Scientist: A lone glycine, with no side chain to cover its backbone, sits in the site on our target, the NIF system FeS cluster assembly NifU C-terminal domain-containing protein.

The target sequence is MEEKVKKSLEKIRPILQRDGGDVEFVGVEDGVVKVKMRGACGTCPGALMTIKMVIEQTLKEDIPEVKEVVGV

The starting minibinder is PNSSERRRDAAELTRLIDDLEDLLRQIRANRKRISPETLADIESMGESGLRIARRIRDDSPVLIRPAKKMLAMIIAMHEAILAAALSGGAAPQ

The predicted pose of the binder on its target:
């Protein structure tokens, strides 16, 4: 699961990097994926929430076993 | 790699973007019926959702389907907030 998650997250990174941000894989356990938001995209609560939503939907589409995505 | 499916998804994403823009206009027109905290939260989420969706539509077609799902969730939240505001904002006693 971990390698599939990292590969799926690579689709997201260019969108975030355009705004000076990024996302880093931290871990996965029991279908809960932990990520760390980096840079400018981590400073606005609305942006964090919507970025988390699109990451979660992207992962769930690629990896049906994913239950949720959380930030650390 | 289904190009006609992607074009259909992109058109649907554009429609969802337009729908959320309209919802935000209606929410702002009714801002006095919405708590300041709720208004700030849904405006921030809505504007960020629009920015991300437009960027995906323009730059990242492989993410269009996840973006549609994201906007559908945001739209549903905004619709619920607007409906509560229009009904007077209080649950029945």
């Amino acid at each position: 699961m971990e390698e599939k998650v990292k590969k799926s997250l690579e689709k997201i990174r260019p969108i975030l990097q355009r705004d000076g941000g990024d996302v880093e894989f931290v871990g996965v356990e029991d279908g809960v994926v932990k990520v760390k938001m980096r840079g400018a995209c981590g400073t606005c609560p609305g942006a964090l929430m919507t970025i988390k939503m699109v990451i979660e939907q992207t992962l769930k589409e690629d990896i049906p076993e994913v239950k949720e995505v959380v930030g650390v | 790699p289904n190009s006609s499916e992607r074009r259909r998804d992109a058109a649907e994403l554009t429609r969802l973007i337009d729908d959320l823009e309209d919802l935000l206009r209606q929410i702002r027109a009714n801002r006095k019926r919405i708590s300041p905290e709720t208004l700030a939260d849904i405006e921030s989420m809505g504007e960020s959702g629009l920015r991300i969706a437009r960027r995906i539509r323009d730059d990242s077609p492989v993410l269009i389907r996840p973006a549609k799902k994201m906007l559908a969730m945001i739209i549903a939240m905004h619709e619920a907030i607007l409906a509560a505001a229009l009904s007077g904002g209080a649950a029945p006693q």

Colleague: The binder's second and third helices lie across a largely nonpolar patch bordered by charged residues. Every structure and every effect on binding we discuss is computed, not measured.

Scientist: Binder Gly49, in the second helix, only grazes target Thr50, and Lys69, in the third, rests against target Gln57. What happens on changing glycine 49 to leucine and lysine 69 to threonine?

Colleague: That mutant is a far poorer predicted binder, with no reliable placement on the target. Leucine may not fit where glycine allows a close approach, but either change could be responsible.

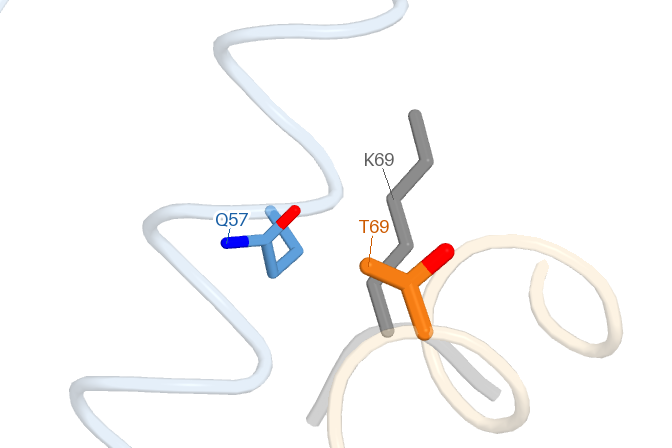
Lysine 69 to threonine near target Gln57, with the old side chain gray, the new one orange and target residues blue. Dashes in these pictures mark polar contacts in a single prediction; some don't hold up in repeat predictions, and the text doesn't count them.

Scientist: How about arginine 55 to glutamate with proline 66 to valine? The arginine touches target Ile15 and pairs with Asp19 near Arg18; the proline meets target Gln57, Thr58 and Glu61.

Colleague: The pair is expected to hurt. Valine trades target Glu61 for Val54, glutamate sits near the target's negative Asp19, and binder Asp59 loses its salt bridge to target Arg18. Repulsion may contribute, though the changes aren't separated.

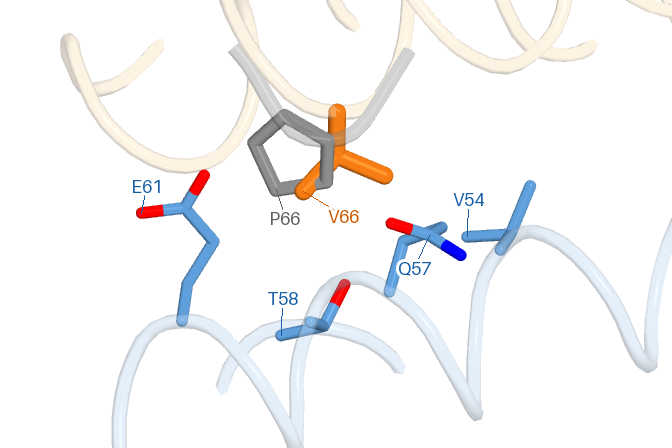
Proline 66 to valine, with target Val54, Gln57, Thr58 and Glu61.

Scientist: Binder Ile52 lies against target Thr50 and Ile51. What does isoleucine 52 to histidine do?

Colleague: It comes out behind in the prediction. Histidine hydrogen-bonds to Thr50 and still touches Ile51, but that bond probably doesn't repay putting a polar ring in greasy surroundings.

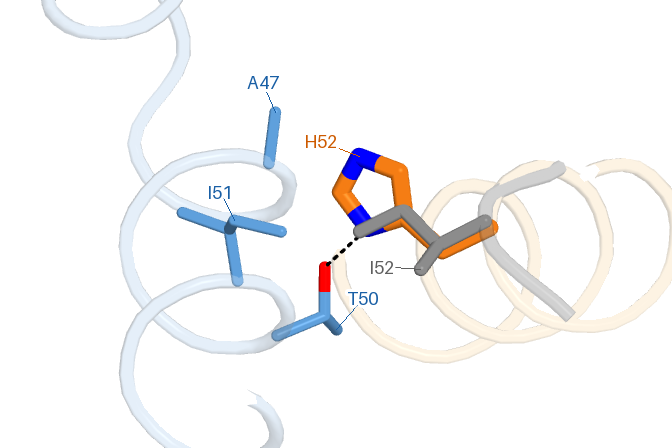
Isoleucine 52 to histidine, with target Ala47, Thr50 and Ile51.

Scientist: In the binder's second helix, Ser44 hydrogen-bonds to the backbone of that target glycine, Gly46. What about serine 44 to tyrosine?

Colleague: It is computed to be unfavorable. Tyrosine leans on target Pro45 and Gly46 without the hydrogen bond, and its ring may be too bulky so near the backbone.

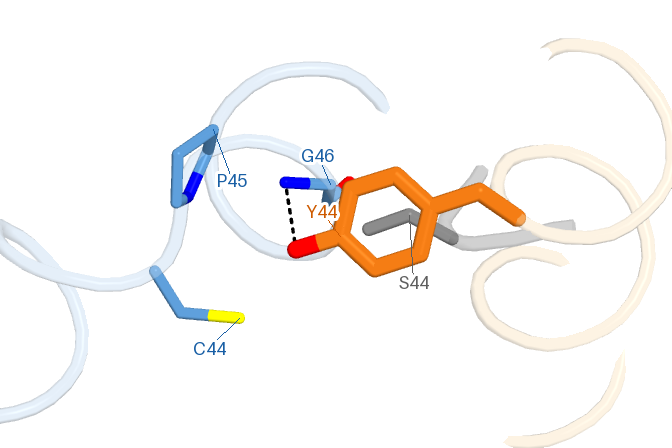
Serine 44 to tyrosine, with target Cys44, Pro45 and Gly46.

Scientist: And serine 44 to asparagine, at that same backbone contact?

Colleague: The prediction is about level, so the starting design remains the incumbent. Asparagine only brushes target Gly46, which suggests the serine's hydrogen bond is dispensable.

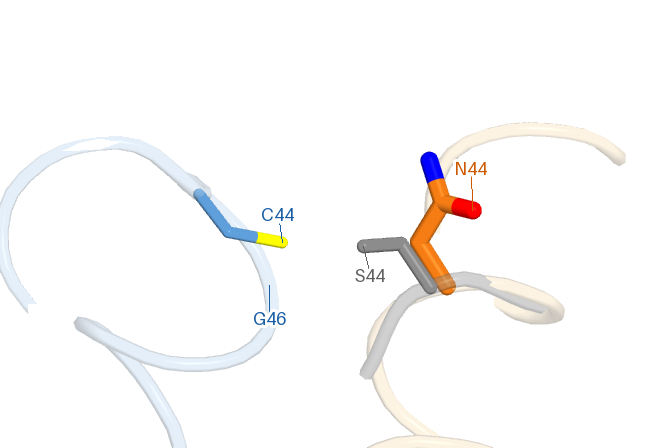
Serine 44 to asparagine, with target Cys44 and Gly46.

Scientist: What about serine 44 to alanine, removing the hydroxyl that bonds to target Gly46?

Colleague: That comes out ahead in the prediction and becomes the incumbent. Alanine nestles against Gly46; elsewhere, binder Ile52 gains target Ile15, while binder Met70 leaves target Thr50 and Met53. A small nonpolar group plausibly fits the glycine without the cost of stripping water from a hydroxyl.

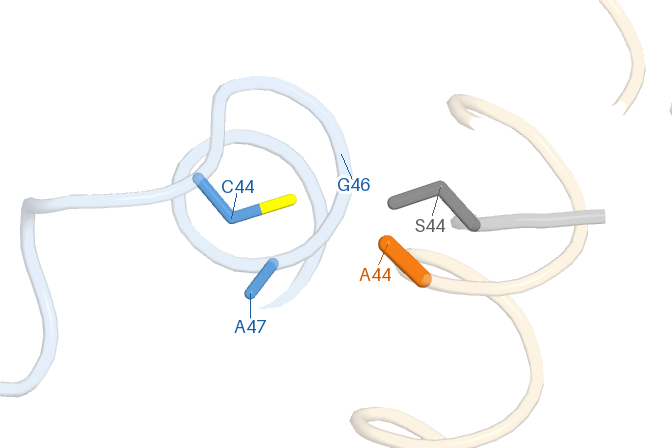
Serine 44 to alanine, with target Cys44, Gly46 and Ala47.

Scientist: With Ala44 in place, take serine 48 to arginine and methionine 73 to glutamine. The serine touches target Ala47 and Thr50; the methionine, in the third helix, touches target Met53 and Gln57.

Colleague: This is a better predicted binder, and both changes join the incumbent. Arginine lies along target Ala47, Thr50 and Ile51 and forms a salt bridge with Asp19, while glutamine hydrogen-bonds to target Gln57. Either new polar pairing could account for the gain.

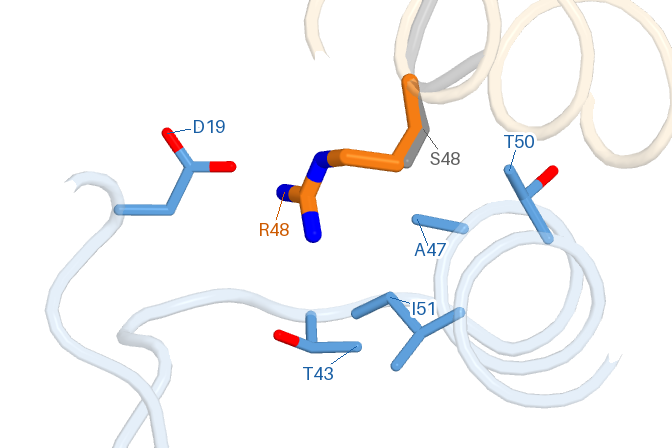
Serine 48 to arginine, with target Asp19, Thr43, Ala47, Thr50 and Ile51.

Scientist: Binder Asp59 presses against target Arg18 in a salt bridge. How does aspartate 59 to glutamate fare?

Colleague: It is predicted to be tolerated, without displacing the incumbent. The longer side chain keeps the bridge, so exact reach seems unimportant here.

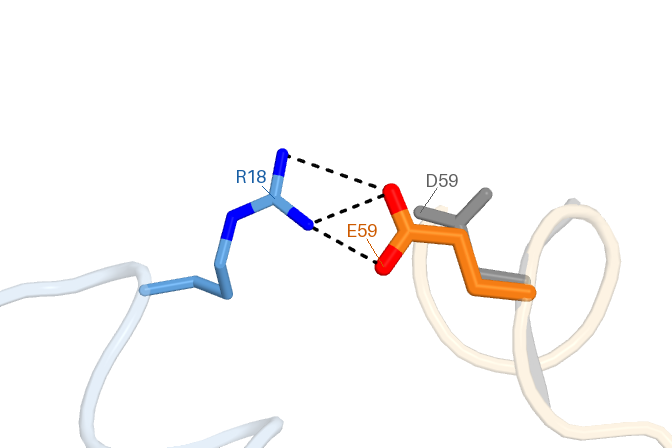
Aspartate 59 to glutamate, with target Arg18.

Scientist: Binder Arg48 and Arg55 both pair with target Asp19. What of arginine 48 to alanine together with arginine 55 to alanine?

Colleague: They are computed to be about neutral, and the incumbent stays. Both bridges disappear, but Ala48 still touches target Ala47 and Thr50, and Ala55 meets target Ile15. Those bridges may be worth little, perhaps because water competes for the charges.

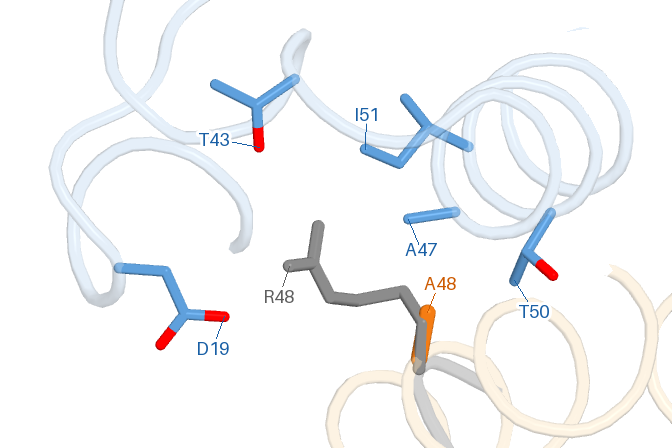
Arginine 48 to alanine, with target Asp19, Thr43, Ala47, Thr50 and Ile51.

Scientist: Besides bridging to target Asp19, binder Arg55 rests on target Arg18. What about arginine 55 to asparagine?

Colleague: It is expected to make little difference and isn't kept. Asparagine holds the Arg18 contact without the bridge, again suggesting that this charge is optional.

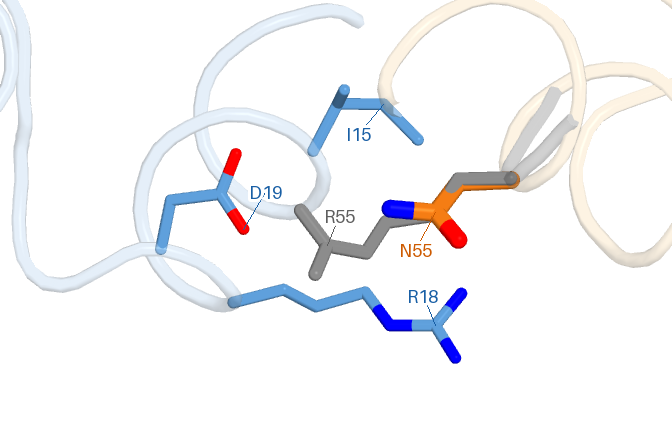
Arginine 55 to asparagine, with target Ile15, Arg18 and Asp19.

Scientist: In the third helix, consider valine 62 to tryptophan and proline 66 to leucine. The valine skims target Lys11, and the proline sits against target Gln57, Thr58 and Glu61.

Colleague: Together they are predicted to be severely damaging. No trustworthy bound arrangement emerges, so there are no contacts to interpret. The larger side chains might crowd the target, but neither can be singled out.

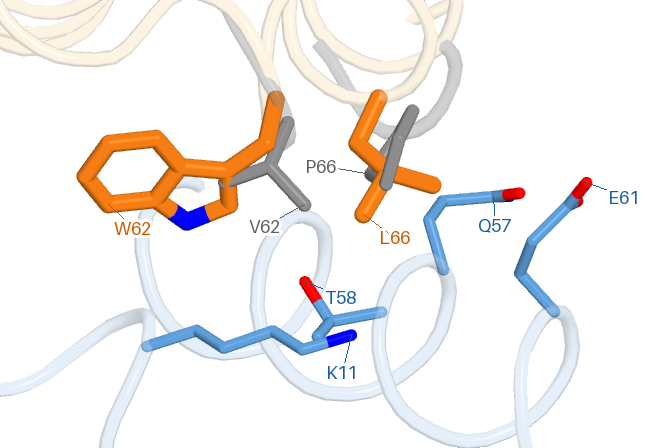
Proline 66 to leucine and valine 62 to tryptophan, with target Lys11, Gln57, Thr58 and Glu61.

Scientist: Binder Gln73 hydrogen-bonds to target Gln57. What follows from glutamine 73 to valine?

Colleague: A poorer predicted binder. Valine touches target Met53 but cannot make that side-chain bond, so glutamine's reach and amide appear useful.

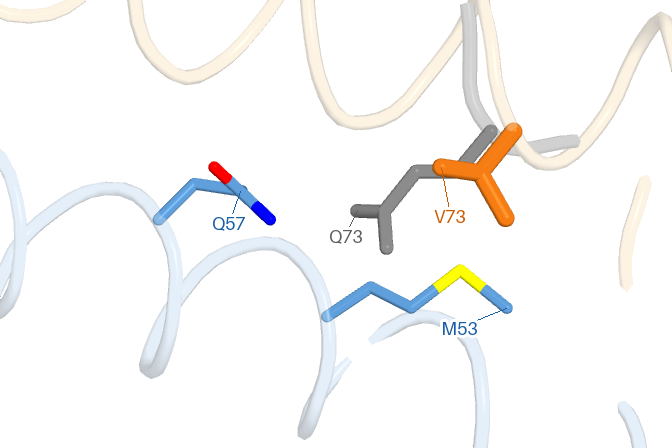
Glutamine 73 to valine, with target Met53 and Gln57.

Scientist: Suppose arginine 55 to asparagine comes with leucine 63 to tyrosine. The arginine contacts target Arg18 and Asp19, and the leucine, in the third helix, contacts target Lys11.

Colleague: That mutant falls far behind in the prediction. Tyrosine meets target Ile15 and Thr58 instead, while binder Ile52 loses Ile15. Asparagine again touches Arg18 and is tolerated alone, so tyrosine is the likelier cause, perhaps by disturbing its neighbors' packing.

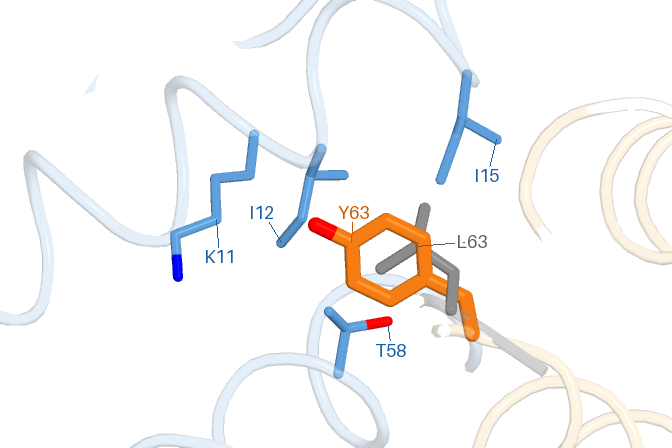
Leucine 63 to tyrosine, with target Lys11, Ile12, Ile15 and Thr58.

Scientist: And arginine 55 to phenylalanine, at those same contacts with target Arg18 and Asp19?

Colleague: It comes out even in the prediction, leaving the incumbent in place. The ring spreads over target Ile15, Arg18 and Asp19, possibly making up for whatever the bridge supplies.

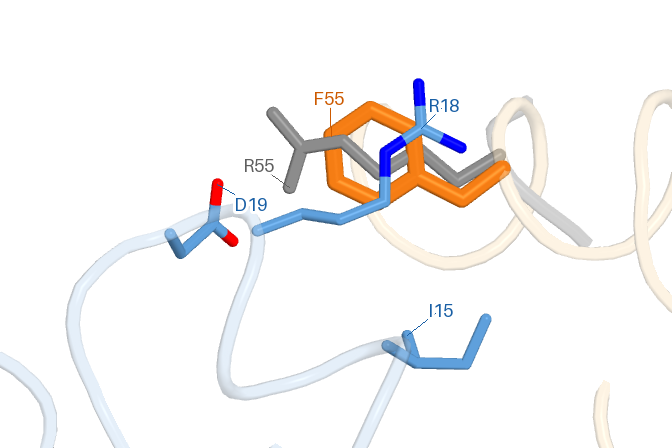
Arginine 55 to phenylalanine, with target Ile15, Arg18 and Asp19.

Scientist: What about proline 1 to glycine with arginine 48 to glutamate? The proline, at the binder's tip, has no lasting target contact; the arginine contacts target Asp19, Ala47, Thr50 and Ile51.

Colleague: The pair is predicted to be tolerated, but isn't carried forward. Glutamate brings a like charge near Asp19, and binder Arg51 loses its own bridge there. Contact with target Ala47, Thr50 and Ile51 survives, and may matter more than charge.

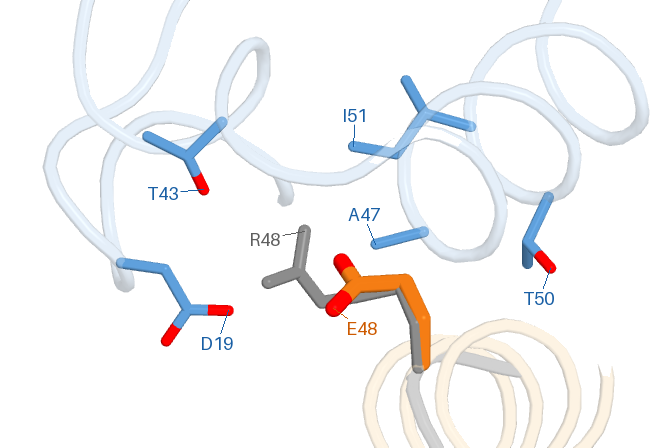
Arginine 48 to glutamate, with target Asp19, Thr43, Ala47, Thr50 and Ile51.

Scientist: How does arginine 55 to lysine do, where the arginine meets target Arg18 and Asp19?

Colleague: It is computed to be strongly unfavorable, with no dependable placement of the binder. The contacts don't explain this: lysine keeps the charge, while uncharged asparagine and phenylalanine are tolerated.

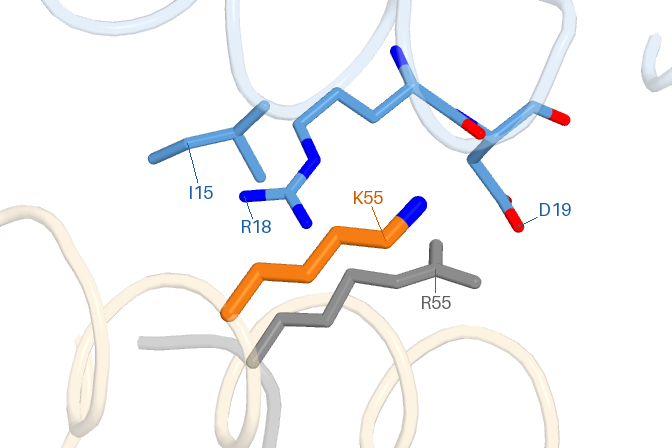
Arginine 55 to lysine, with target Ile15, Arg18 and Asp19.

Scientist: Take arginine 48 to histidine with isoleucine 74 to methionine. The arginine spans target Ala47, Thr50, Ile51 and Asp19; the isoleucine, in the third helix, touches target Thr50 and Met53.

Colleague: That is expected to hurt badly. Histidine keeps only Ala47, methionine retains the isoleucine's partners, and binder Ala44, Met45 and Ile52 lose target Gly46, Met53 and Val54, respectively. The second helix may be seated less well, though either change could cause that.

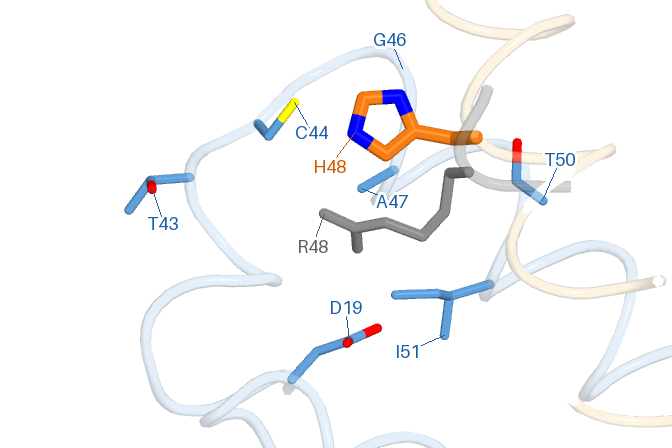
Arginine 48 to histidine, with target residues including Asp19, Gly46, Ala47, Thr50 and Ile51.

Scientist: Which design is best overall?

Colleague: The incumbent carrying serine 44 to alanine, serine 48 to arginine and methionine 73 to glutamine. It is a far better predicted binder than the start, and its interface is modelled with confidence.

Its sequence is PNSSERRRDAAELTRLIDDLEDLLRQIRANRKRISPETLADIEAMGERGLRIARRIRDDSPVLIRPAKKMLAQIIAMHEAILAAALSGGAAPQ

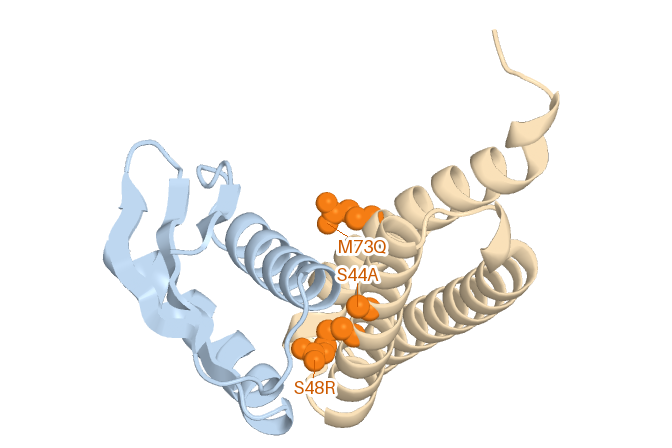
The whole final complex, with the target pale blue, the binder pale orange and side chains that differ from the start as orange spheres.

Scientist: So what does this target want from a binder?

Colleague: The predictions favor close nonpolar packing with polar partners around it. On the binder, that means a small alanine at 44 against target Gly46, an aliphatic side chain at 52 against target Ile15 and Val54, and a hydrogen-bonding glutamine at 73 facing target Gln57. Binder Met45, Met70 and Ile74 cover the target's Met49, Met53 and Val54 between them, though none is varied alone.

Charge looks more negotiable. Either acid at binder position 59 pairs with target Arg18, and positions 48 and 55 can give up their bridges to target Asp19, with the tolerated residues at 48 all touching target Ala47 and Thr50.

In the binder, the predictions disfavor tyrosine at 44 and probably 63, histidine at 52, valine at 73 and, for unclear reasons, lysine at 55. They also favor leaving Gly49, Val62, Pro66, Lys69 and Ile74 alone, and avoiding histidine at 48 and glutamate at 55, though that advice rests only on paired changes.